User: What chemical problem does this site on the DUF1810 domain-containing protein from Bacteroidota pose for a nanobody?

Target: MVKATALTEIKSGRKRSHWMWYVFPQIAGLGCSDMAKGYAIADLAEATDYLAHPVPGKRIKEITAALLGLDSHNAPQVMDNPDDLKLRPSMTLFALVEGAGSVLEAVLKKYFDGHKDQATIQLIR

Starting nanobody: QVQLQESGGGLVQPGGSLRLSCAASGSVTPEDPMGWYRQAPGKQREQVATIKFLGSTDYADSVKGRFTISRDNAKNTVYLQMNSLKPEDTAVYYCNAQIATPDRPPYDSWGQGTQVTVSS

Expert: Its helices and loops mix aromatic rings, acidic side chains and exposed backbone, so a binder must cover nonpolar surface without stranding polar groups. Structures and outcomes here are model predictions, and experiments might show otherwise. Numbering is sequential along each chain. Substitutions are made in the template, the best nanobody so far.

User: Could L54I/D103P/P105E give the binder a tighter hold?

Expert: No, a looser hold is predicted. In CDR2, I54 keeps target Y50 but trades D49 for E46 and H53. In CDR3, P103 gains a backbone hydrogen bond with target H18, and E105 reaches target W21. Binder D32 and A100 lose hydrogen bonds to target Y39 and K3, respectively, which may outweigh those gains.

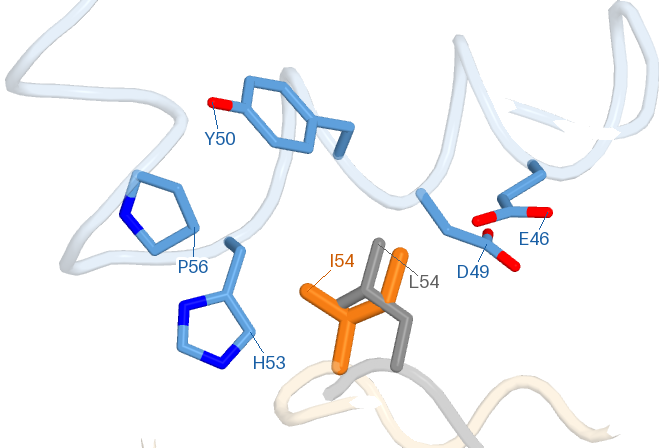
L54I, old side chain gray and new orange, with target E46, D49, Y50 and H53 in blue. Throughout, dashed lines are the polar contacts of just the one model drawn; only those that persist from model to model count as bonds in the text.

User: Is binding better after L54H/P102L/R104S?

Expert: No, it is predicted to be worse. H54 hydrogen-bonds to target E46, L102 exchanges target A4 for T5, S17 and W19, and S104 stays peripheral. Binder K52 stops resting against target G38, and binder Q98 leaves target M35. No single substitution can be blamed.

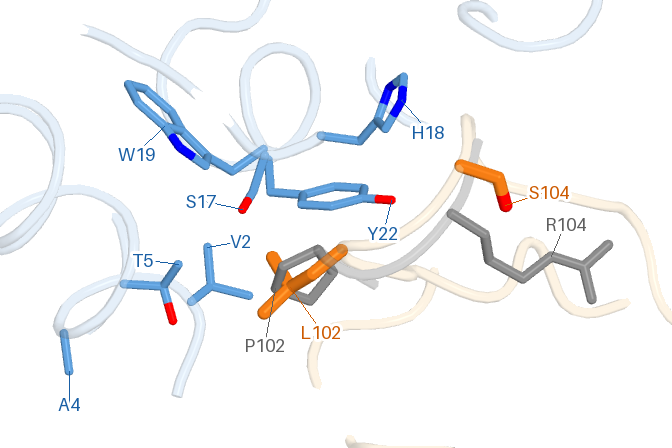
P102L/R104S beside target T5, S17, H18 and W19.

User: Does P33G leave binding intact?

Expert: No, it severely impairs predicted binding. P33, in CDR1, lies against target G38 and Y39, whereas the glycine design has no reliable placement. Glycine probably costs both a snug contact and loop stiffness.

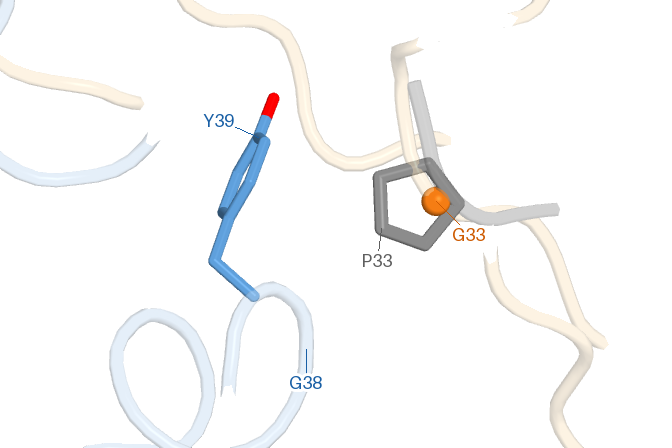
P33G beside target G38 and Y39.

User: Is T29S/A100P/P102D an improvement over the template?

Expert: No, it is a large predicted step backward. In the template, T29 touches target M1, P102 touches target A4, and the A100 backbone hydrogen-bonds to target K3 and Y39. Proline removes a backbone donor, but this complex is too uncertain to establish a cause.

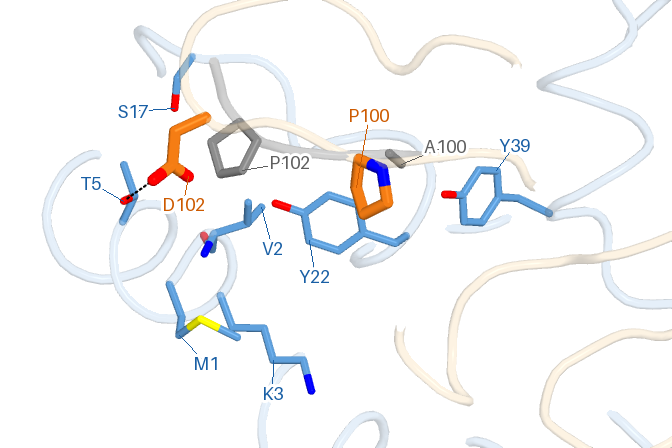
A100P/P102D near target K3, Y22 and Y39.

User: Could D32Y/P102I/D108Q tighten the hold?

Expert: Yes, the modelled hold is tighter, and this becomes the template. The branched I102 spreads beyond target A4 to T5, S17 and W19, while its backbone adds a hydrogen bond to target Y22. Binder framework residue Y37 engages target D34, which Q108 only grazes. Y32 gives up a salt bridge to target K3. Broader packing may compensate, though no substitution is isolated.

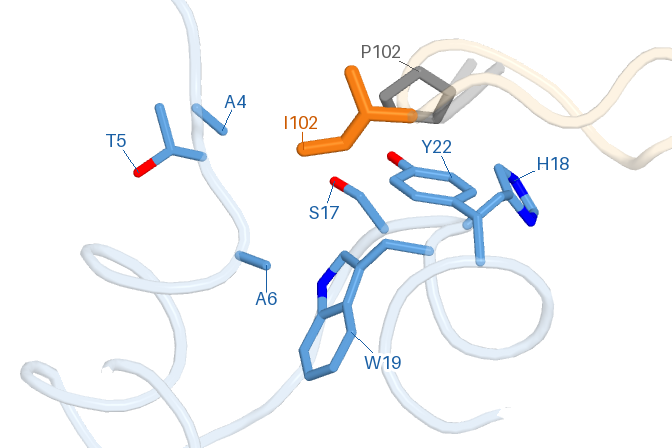
P102I among target A4, T5, S17 and W19.

User: Is binding better after K52R/Q98M/D103H, or not?

Expert: Better, by prediction, and all three carry forward. R52 moves its hydrogen bond from the backbone of target A40 to that of K37. M98 keeps target D34 and M35 and adds G38, while H103 remains marginal. Arginine's reach and methionine's flexible, nonpolar chain plausibly suit this helix surface.

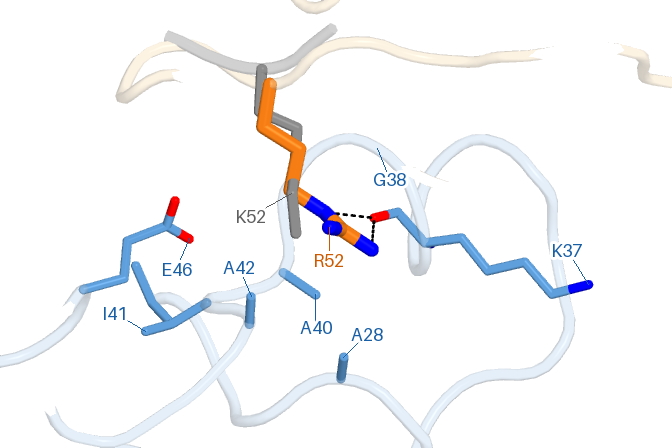
K52R near target K37, G38 and A40.

User: Does R52Q/F53N/P105I leave binding intact?

Expert: No, predicted binding suffers greatly, and no dependable arrangement emerges. In the template, R52 bonds to target K37's backbone, F53 covers target H53 and P56, and P105 meets target H18. Losing the cation or the aromatic ring could contribute.

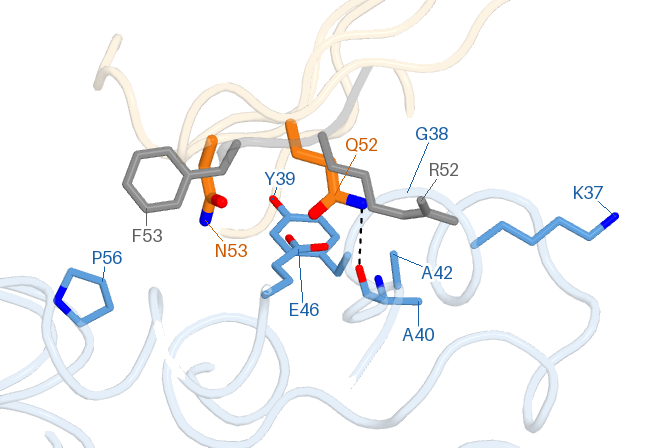
R52Q/F53N near target K37, G38 and P56.

User: Does A100P/I102D/Q108D improve on the template?

Expert: No, it is predicted to be on par, so the template stays. P100 keeps target Y22 but loses Y39, D102 trades its predecessor's contacts for target M1, and D108 is marginal. Binder P106 picks up target Y22 and Y39, perhaps compensating. P100 and D102 fare badly in the earlier design, so their effect seems to depend on context.

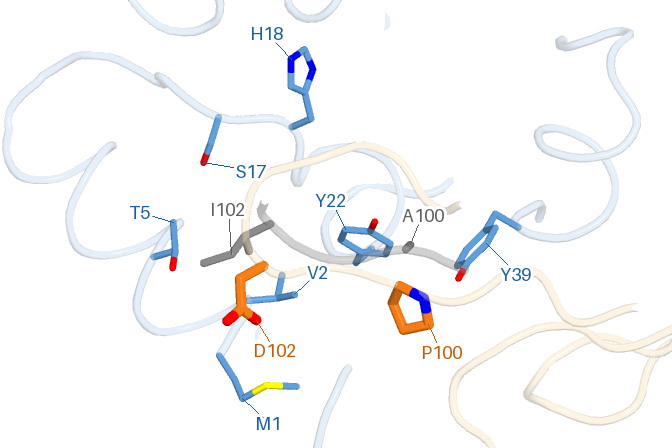
A100P/I102D near target M1, Y22 and Y39.

User: Could M98D/R104H/P105Y give a tighter hold?

Expert: No, a far looser one is expected. D98 retains target M35 and the backbone bond to Y39, but leaves D34 and G38. Y105 loses steady contact with target H18, which H104 only brushes. Repulsion between binder D98 and target D34 is a plausible contributor.

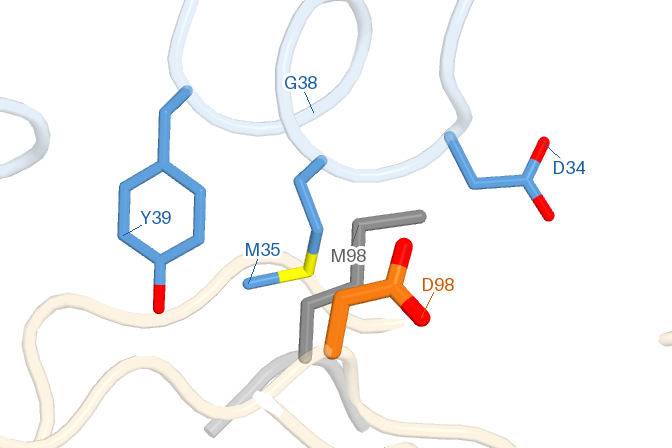
M98D beside target D34, M35, G38 and Y39.

User: Is binding better after P33Y/L54Y/H103A?

Expert: No, it is computed to be much worse, with no trustworthy binding geometry. Tyrosines may crowd the places where P33 meets target G38 and Y39 and where L54 meets target E46, D49 and Y50. H103 has little contact to lose.

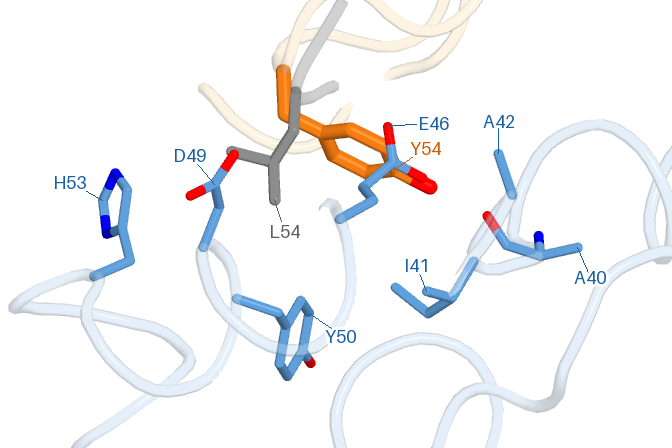
L54Y laid onto the template's pose, near target E46, D49 and Y50.

User: Does P33Y/L54P/A100M preserve binding?

Expert: No, modelled binding is badly impaired, and the new contacts cannot be assigned. P33 is replaced again, proline may distort CDR2, and methionine may not fit where A100 nestles against target Y22 and Y39.

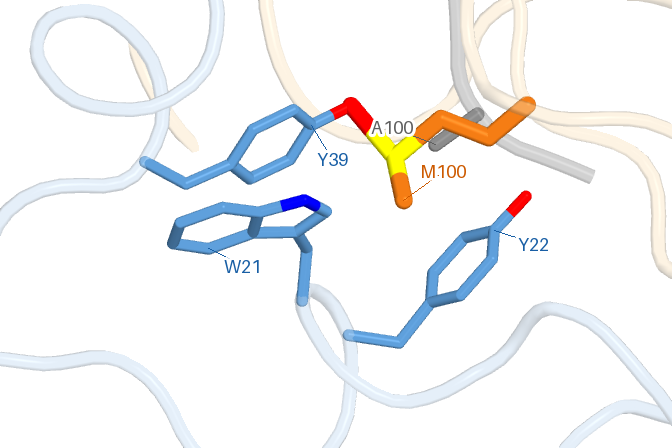
A100M beside target W21, Y22 and Y39.

User: Is R52A an improvement?

Expert: No, it is a major predicted setback. Alanine loses the hydrogen bond to target K37's backbone and scarcely reaches G38. Binder F53 also leaves target P56, and binder L54 and S56 lose contacts with target E46. This lone substitution suggests that R52 seats the surrounding loop.

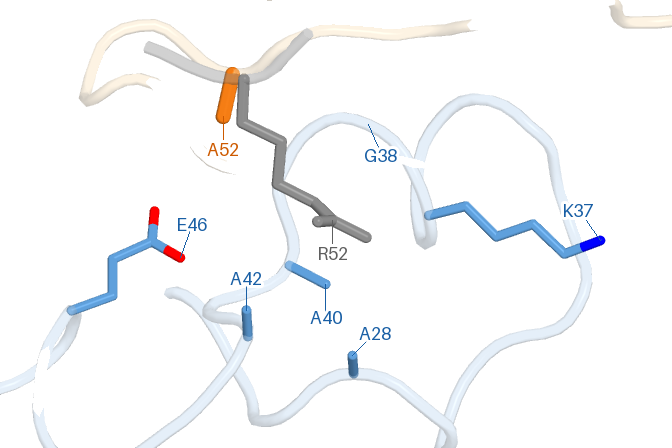
R52A near target K37, G38 and E46.

User: Could P30S strengthen the hold?

Expert: Yes, a tighter hold is predicted, making this the template. Neither residue steadily touches the target, so direct contacts do not explain it. Binder R52 gains target A40 and binder A100 regains its backbone bond to target Y39, while binder E31 loses its salt bridge to target R59. Serine may let CDR1 settle differently.

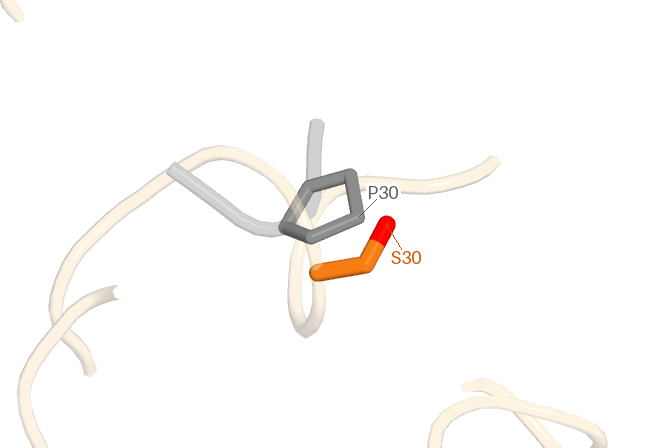
P30S, with no target residue close enough to draw.

User: Is binding better after Y32F/P33S/F53Y?

Expert: No, the prediction is far worse. S33 hydrogen-bonds to target G38's backbone but loses Y39, Y53 keeps target P56 but loses H53, and F32 still only skims target Y39. The new polar bond apparently cannot replace the lost packing.

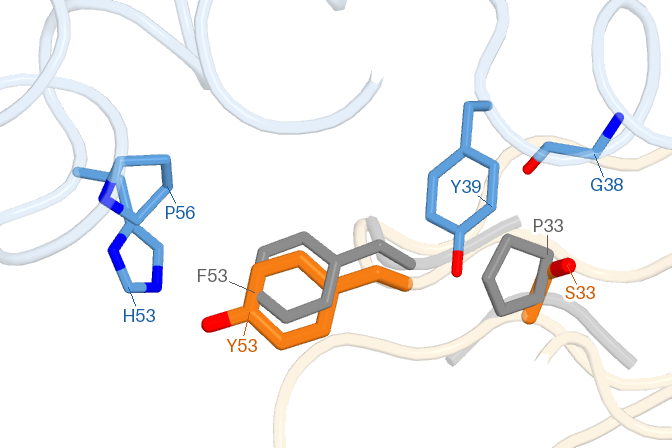
P33S/F53Y with target G38, Y39, H53 and P56.

User: Does T50I/R52V/S56A leave binding intact?

Expert: No, it weakens predicted binding. V52 still touches target G38, but its side chain cannot bond to K37's backbone. A56 loses the hydrogen bond to target E46, and I50 adds little. This patch seems to prefer hydrogen-bond donors.

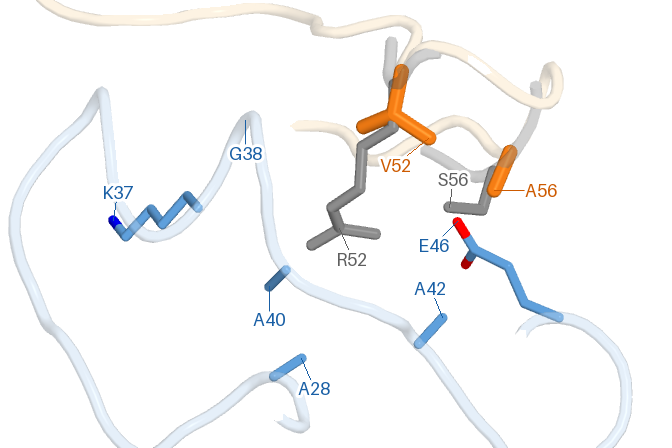
R52V/S56A near target K37, G38 and E46.

User: Is R52H/S56E/R104K an improvement over the template?

Expert: No, predicted binding falls sharply, with no credible docking. Histidine may be too short to reach target K37 as R52 does, and E56 replaces a hydrogen-bond partner of target E46 with a like charge. R104 has only a glancing contact to lose.

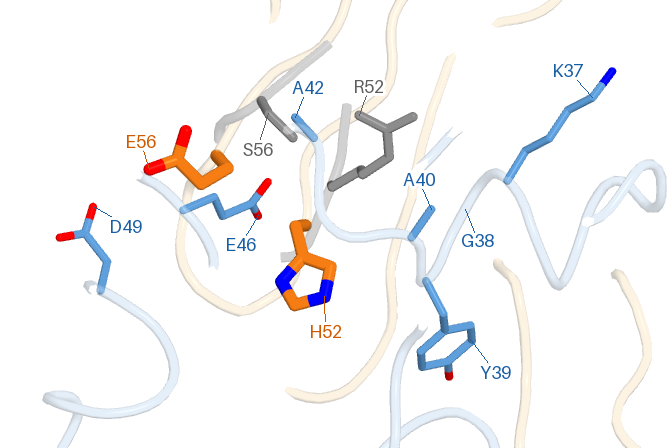
R52H/S56E near target K37, E46 and D49.

User: Which design is best overall?

Expert: The one carrying P30S/D32Y/K52R/Q98M/P102I/D103H/D108Q, predicted to bind far better than the start through a confidently modelled interface.

Its sequence: QVQLQESGGGLVQPGGSLRLSCAASGSVTSEYPMGWYRQAPGKQREQVATIRFLGSTDYADSVKGRFTISRDNAKNTVYLQMNSLKPEDTAVYYCNAMIATIHRPPYQSWGQGTQVTVSS

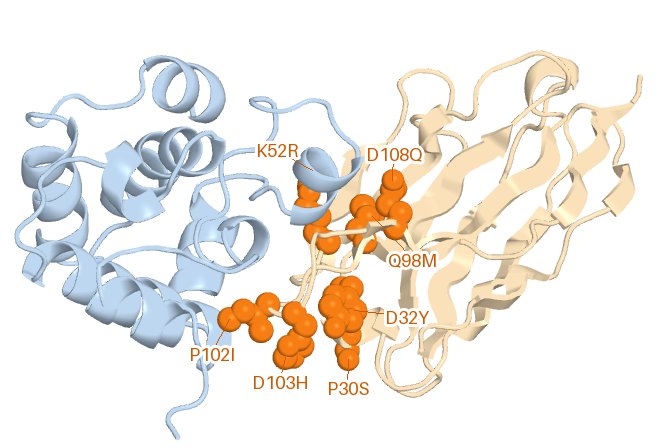
The final complex, target pale blue and binder pale orange, with substituted side chains as orange spheres.

User: What does this target want from a binder?

Expert: The predictions favor close cover of target G38 and Y39, using proline at binder position 33, a long hydrogen-bond donor like arginine at 52, uncharged methionine at 98 and a small residue at 100. Single substitutions support P33 and R52, along with serine at the noncontacting position 30. The other preferences are inferred from contacts and combined changes.

Around that core, they favor nonpolar F53 against target H53 and P56, L54 against target Y50, and P106 against target W21 and M35. Neutral donors meet the acids: binder S56 at target E46, and binder Y37 and Q108 at target D34. Binder I102 covers target T5, S17 and W19, though it appears replaceable in some contexts.

They argue against replacing P33, shortening R52, or placing acids at binder positions 56 and 98, beside the target's own carboxylates.